Mutating a minibinder against head decoration protein

Our target is head decoration protein, with this sequence: MAILNETRGTANFLVSEANGMYRSRDAVTVAAGAAPGLTAGTILGKLTSGGNYVAYAPGGSDGSQTIAGILWEAAVGTVRKTVVTRDAEVNGAHLIYQSGADATAKATANAALKALGIIVR

The starting minibinder has this sequence: SEKERLQEERHEEVIEMLPPEYRKIMRKALKEVRKYKKQGDEKKIEEVVKKYTPKLSPETRSVLFAIVNHIQQ

Backbone model:
């Protein structure tokens, strides 16, 4: 059972947003795949072609390797969803990192999020 | 400018979060990116990113991409 399945399914990773709370979020197309798809807190990359958001996959070449935000709420299939893309603080315990991430890989992903203005606490 | 100083301060904080073996490489890459940003040369920025990408782990490449996107905004 993933940690996020033990909490509320929408934005429970979020600690705070910058003033003007909706400035940290974008409505984007998420390609979450077949059920059960992706859950809130999933770190996302943005595909170079088409701009769809997918699960972050370091080592890819299609754009999924470039961290671009955090999924706000669960998604299945290809759907329009809210994604946190900037200027927020989040609880790292509620994030879903790439498969197999050790502590160093998580800290490095957190550095990429900080470069976007997303602070992991 | 103050805006540029704050941006560079954030990037240095980000670099300090990286594994030690990638910090100097990242600083070099960013110095080159900022040089070509001042010239408005996006093609050279892409070349810098391609030059430094093989020197970084897959995870650390995501940090380079994020910082470069931030610089270009």
């Amino acid at each position: 059972m993933a940690i996020l399945n033990e909490t509320r399914g929408t934005a429970n990773f979020l600690v705070s947003e910058a003033n003007g709370m909706y400035r940290s979020r974008d409505a984007v197309t998420v390609a979450a795949g077949a059920a059960p798809g992706l859950t809130a807190g999933t770190i996302l990359g943005k595909l170079t072609s088409g701009g769809n958001y997918v699960a972050y996959a370091p080592g890819g070449s299609d754009g999924s390797q470039t961290i671009a935000g955090i999924l706000w709420e669960a998604a299945v299939g290809t759907v329009r969803k809210t994604v946190v893309t900037r200027d927020a603080e989040v609880n790292g315990a509620h994030l879903i990192y790439q498969s197999g991430a050790d502590a160093t890989a998580k800290a490095t992903a957190n550095a990429a999020l900080k470069a976007l203005g997303i602070i992991v606490r | 400018s103050e805006k540029e100083r704050l941006q560079e301060e954030r990037h240095e904080e980000v670099i300090e979060m990286l594994p030690p073996e990638y910090r100097k490489i990242m600083r070099k890459a960013l110095k080159e990116v900022r040089k070509y940003k001042k010239q408005g040369d996006e093609k050279k920025i892409e070349e810098v990113v391609k030059k430094y990408t093989p020197k970084l782990s897959p995870e650390t490449r995501s940090v380079l991409f994020a910082i470069v996107n931030h610089i270009q905004q």

Every structure and every effect on binding here is predicted by a computer model, not measured.

We begin with S62D, and binding under this mutation is predicted to be severely impaired. The serine, on the binder's fourth helix, rests against target Y56 and hydrogen-bonds to both that residue and the backbone of Q65. With aspartate, the binder cannot be placed reliably. A carboxylate probably makes a poor substitute for a small hydroxyl that can donate a hydrogen bond.

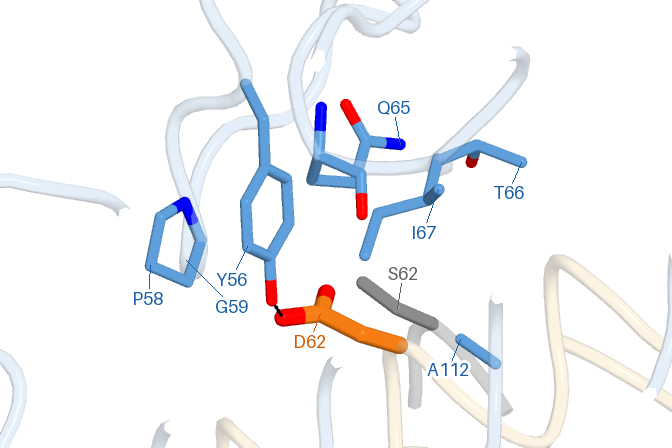
S62D is shown near target Y56, Q65 and I67, with the old side chain gray, the new one orange and target residues blue. Dashes in these pictures mark polar contacts in a single prediction; the text counts only contacts that most of the models share.

One would expect the E13Q design to bind far more weakly than the running best. On the binder's first helix, E13 forms a salt bridge with target K114, which glutamine only grazes. The two side chains are similar in shape, so the charge seems to matter.

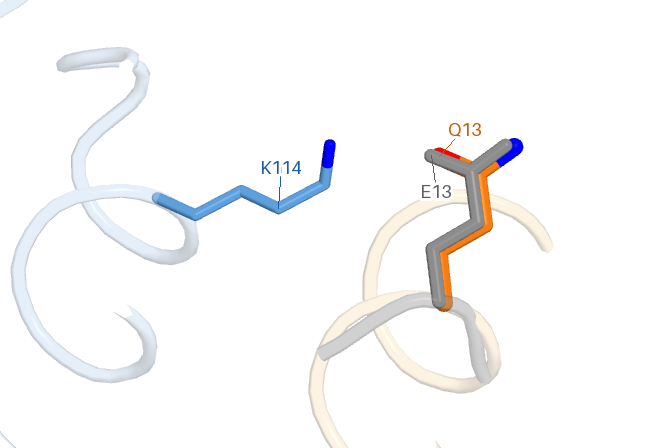
E13Q is shown with target K114.

Introducing F65L decreases the predicted affinity. The phenylalanine, on the fourth helix, lies against target Q65 and T66, while leucine reaches only T66. Binder P58 also loses touch with target G59. The smaller side chain may cover this loop less well.

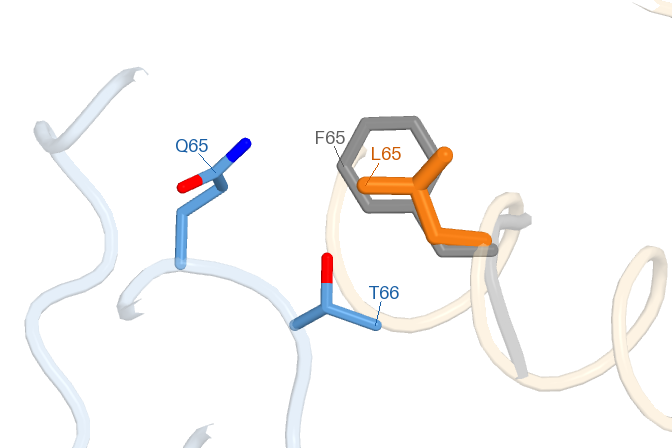
F65L is shown with target Q65 and T66.

The V14Q design is predicted to bind much more weakly. This first-helix valine nestles among target A111, K114 and A115, and glutamine leaves the docking uncertain. A long polar side chain presumably suits this alanine-rich surface poorly.

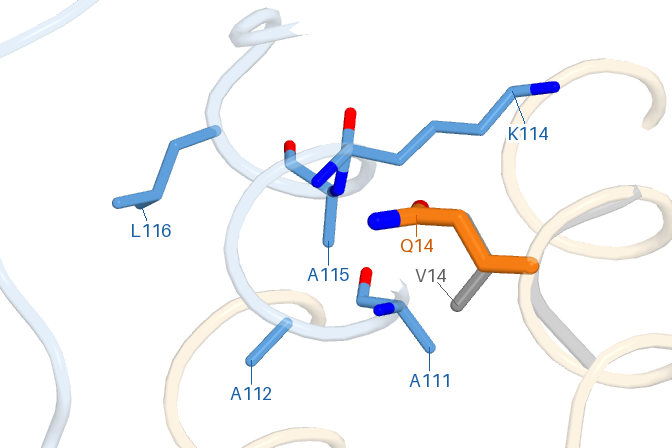
V14Q is overlaid on the earlier design's pose, near target A111, K114 and A115.

Under F65R, the predicted affinity moves upward. Like leucine, arginine keeps target T66 and gives up Q65. Binder S62 also stops leaning on Y56 and loses its bond to the Q65 backbone. These contacts do not explain the gain, but evidently position 65 need not be aromatic. This design becomes the running best.

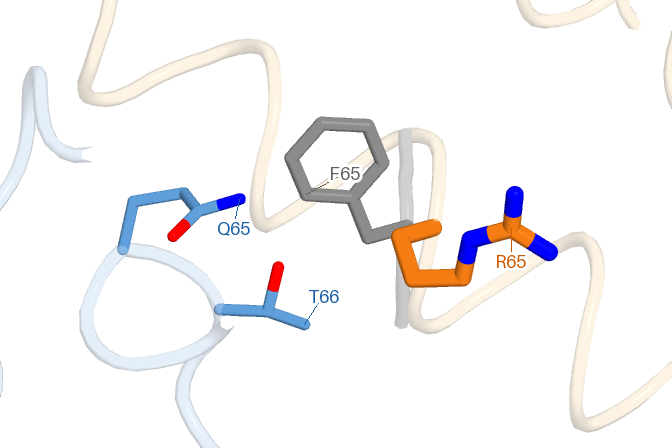
F65R is shown with target Q65 and T66.

Bearing M17Y, the binder is expected to bind much less strongly. The methionine, on the first helix, spreads across target N110, A111 and K114, whereas tyrosine misses N110. A flexible chain may follow the helical surface better than a rigid ring can.

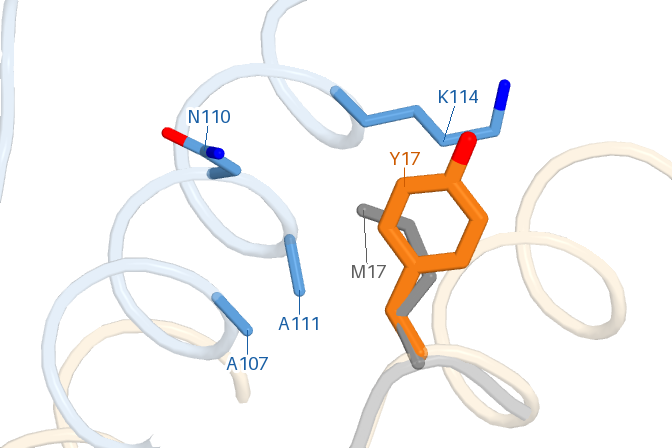
M17Y is shown with target N110, A111 and K114.

Binding under R10E is predicted to improve. The arginine, also on the first helix, hydrogen-bonds to the backbone of target K114, while glutamate makes no lasting contact. One possible explanation is that a negative charge is more welcome than a positive one near that lysine. We carry R10E forward alongside F65R.

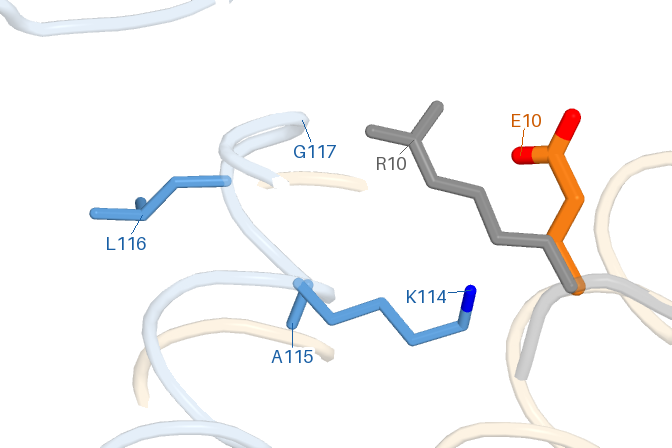
R10E is shown near target K114, A115 and L116.

One would expect the V14I design to bind about as tightly as the running best. Isoleucine meets the same target residues as valine, A111, K114 and A115, and binder P19 comes to rest on target T104. The site seems to accept a little more bulk when it is nonpolar, but without a clear gain we keep valine.

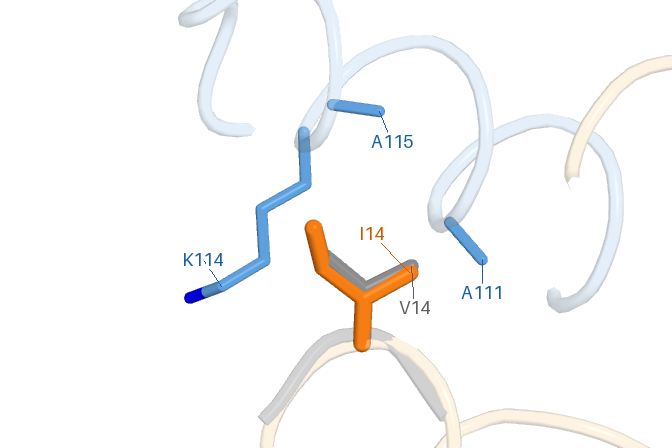
V14I is shown with target A111, K114 and A115.

Introducing T60R sharply decreases the predicted affinity. The threonine, on the fourth helix, only brushes target T108, yet with arginine no dependable binding arrangement emerges. There may be too little room for a long, charged side chain.

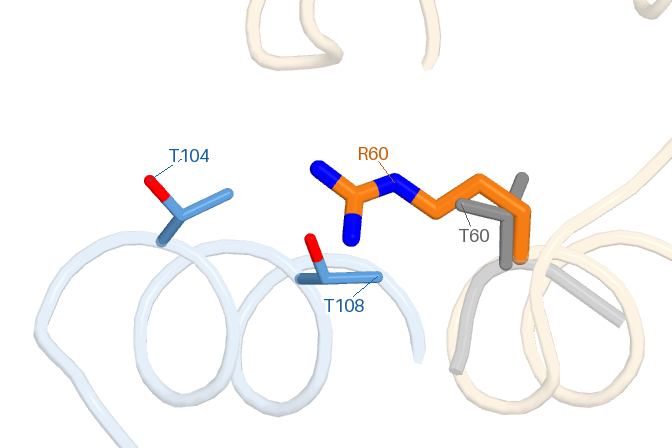
T60R is overlaid on the earlier design's pose, near target T104 and T108.

The I67E design is predicted to bind far more weakly. Binder I67, further along that helix, makes only glancing contact with target A115, and glutamate leaves the complex poorly defined. So small a contact hardly explains the loss; perhaps the isoleucine also supports the binder's own fold.

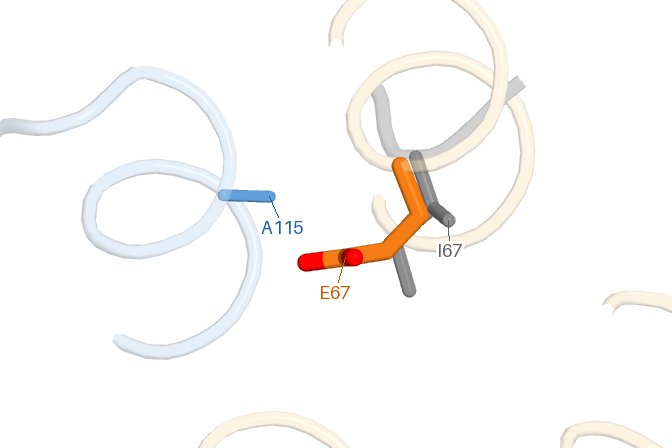
I67E is shown near target A115.

Under S62R, the predicted affinity moves steeply downward. In the running best, this serine hydrogen-bonds to the backbone of target I67. Arginine, like aspartate earlier, yields no trustworthy complex. With either charge disfavored, the position probably needs something small and neutral against the target's loop.

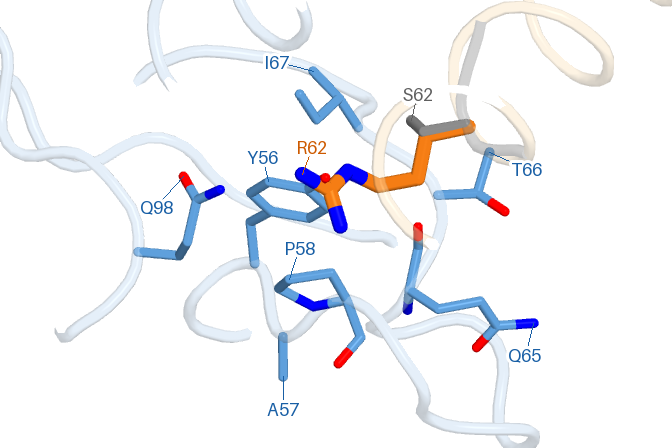
S62R is overlaid on the earlier design's pose, near target Y56, Q65 and I67.

Bearing E59Y, the binder is expected to bind much less strongly. This fourth-helix glutamate fits between target P58, in a loop, and the helical residues A105 and T108. With tyrosine, the binder finds no convincing position, perhaps because the ring is too bulky for the gap.

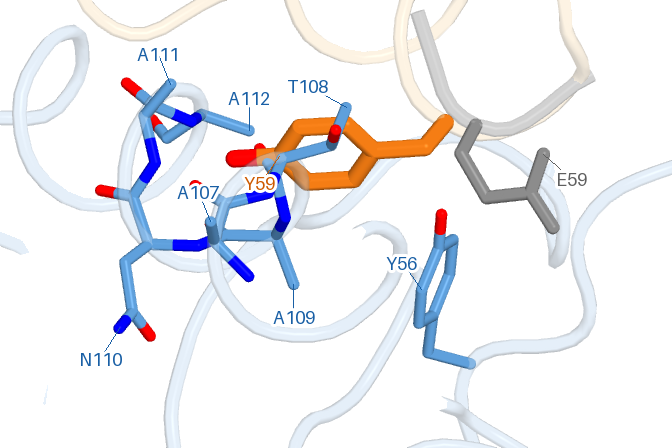
E59Y is overlaid on the earlier design's pose, near target Y56, T108 and A109.

Binding under A66N is predicted to improve. The alanine, on the fourth helix, only skims target A112, A115 and L116. Asparagine settles against L116 and hydrogen-bonds to the backbones of target I67 and A112, although binder V14 loses contact with A115. The short amide appears to bridge the target's loop and helix, which a methyl group cannot do. A66N joins the running best.

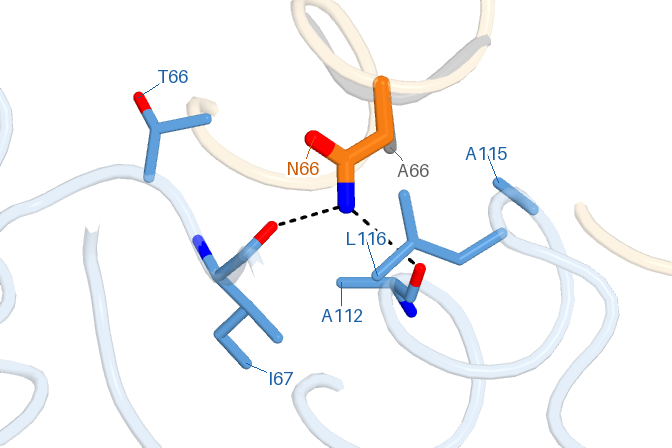
A66N is shown with target I67, A112 and L116.

One would expect the V63T design to bind far more weakly than the running best. The valine, one turn earlier on that helix, sits against target A111 and A112, and with threonine the docking becomes unreliable. The swap replaces a methyl with a hydroxyl at nearly the same size, suggesting that this patch needs a nonpolar partner.

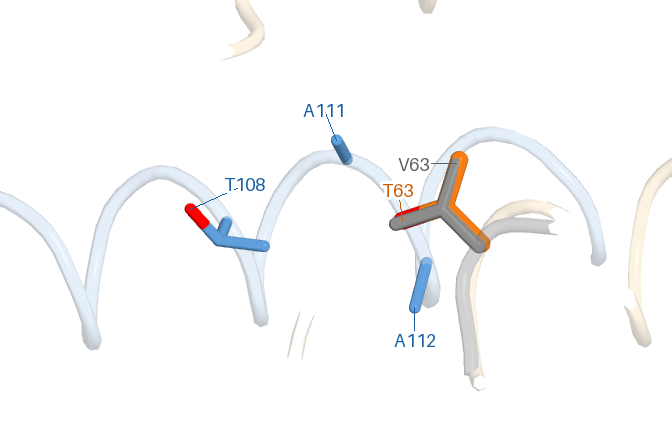
V63T is overlaid on the earlier design's pose, near target T108, A111 and A112.

Introducing E59L greatly decreases the predicted affinity. Leucine keeps the glutamate's contacts with target A105 and T108, loses P58, and adds Y56 and A109. Those new neighbors evidently do not compensate, and the loss of the polar, charged tip may be responsible.

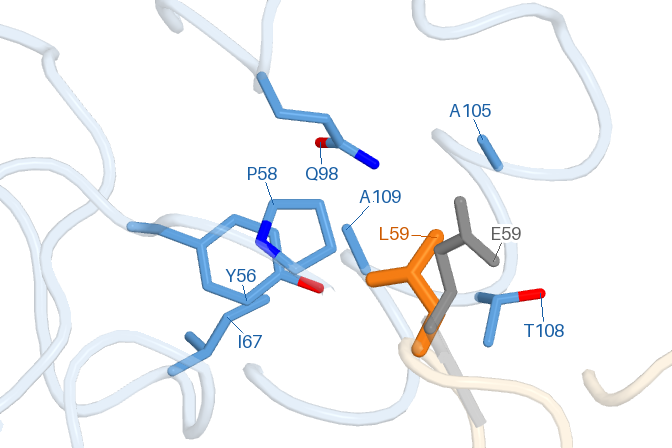
E59L is shown with target Y56, P58, A105, T108 and A109.

All told, the H70M design is predicted to bind much as the running best does. Late in the fourth helix, histidine and methionine alike only graze target A115. This position seems peripheral, and histidine stays.

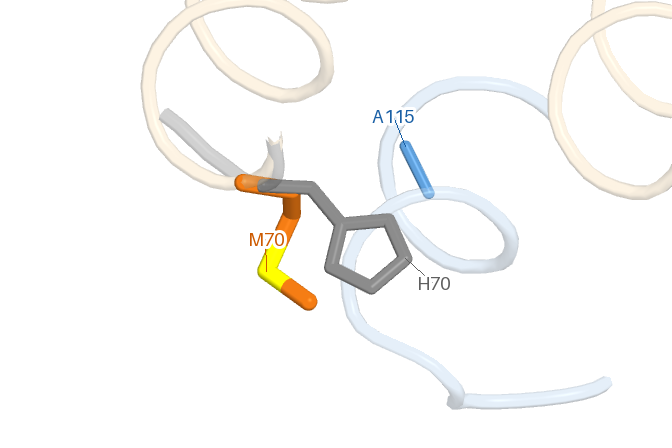
H70M is shown near target A115.

Under E59Q, the predicted affinity moves downward, though less than with tyrosine or leucine. Glutamine retains target P58 and T108 but loses A105. Together, these mutations suggest that both the shape and the charge of glutamate count, even though no salt bridge appears here.

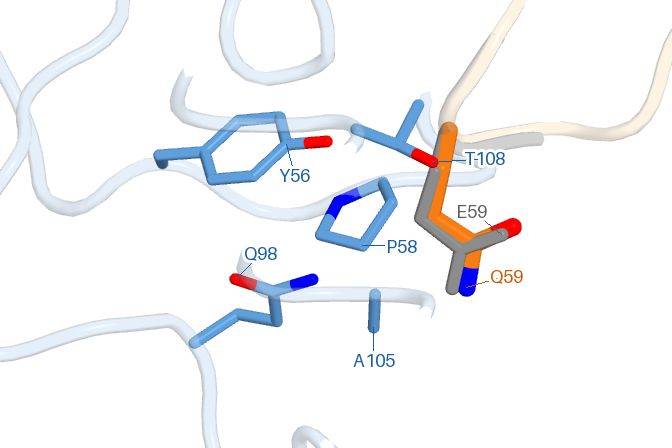
E59Q is shown with target P58, A105 and T108.

Bearing T60I, the binder is expected to bind with roughly unchanged strength. Isoleucine leans more fully on target T108 than threonine does. Binder V14 regains A115 and binder P58 regains G59, while E59 loses A105. A compact side chain thus seems tolerated where arginine is not, but we keep threonine.

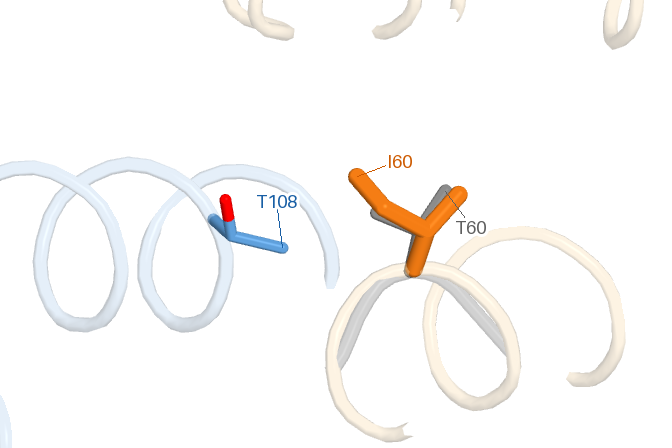
T60I is shown with target T108.

The best design overall combines R10E, F65R and A66N, and is predicted to bind far better than the starting binder, with a confidently modelled interface. Here is its sequence: SEKERLQEEEHEEVIEMLPPEYRKIMRKALKEVRKYKKQGDEKKIEEVVKKYTPKLSPETRSVLRNIVNHIQQ

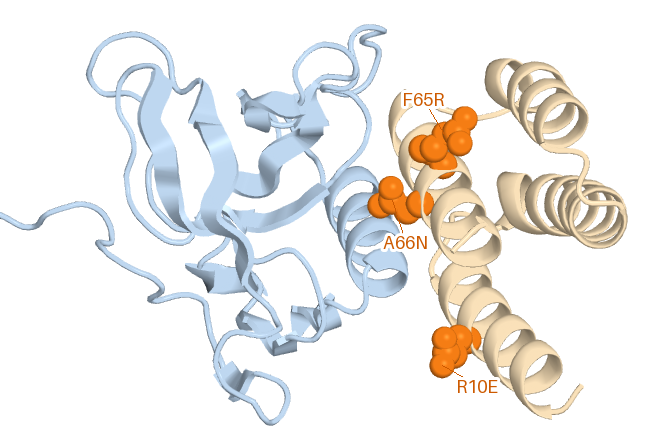
The final complex is shown with the target pale blue, the binder pale orange and the side chains that differ from the start as orange spheres.

So what does this target want? Along its helical surface, the predictions favor a negative charge at binder position 13 to pair with target K114, valine or isoleucine at 14, a flexible methionine at 17, and a nonpolar valine at 63 against target A111 and A112. Toward the target's loops, they favor glutamate at 59, a small serine at 62, and asparagine at 66, the last two hydrogen-bonding to the target's backbone. They also prefer glutamate at 10 and arginine at 65, for reasons the contacts leave unclear.

Positions 60 and 70 allow some freedom. The predictions argue against neutralizing binder E13 or E59, putting polar groups at 14 or 63, placing aromatic rings at 17 or 59, shrinking 65 to leucine, and introducing charged side chains at 60, 62 or 67.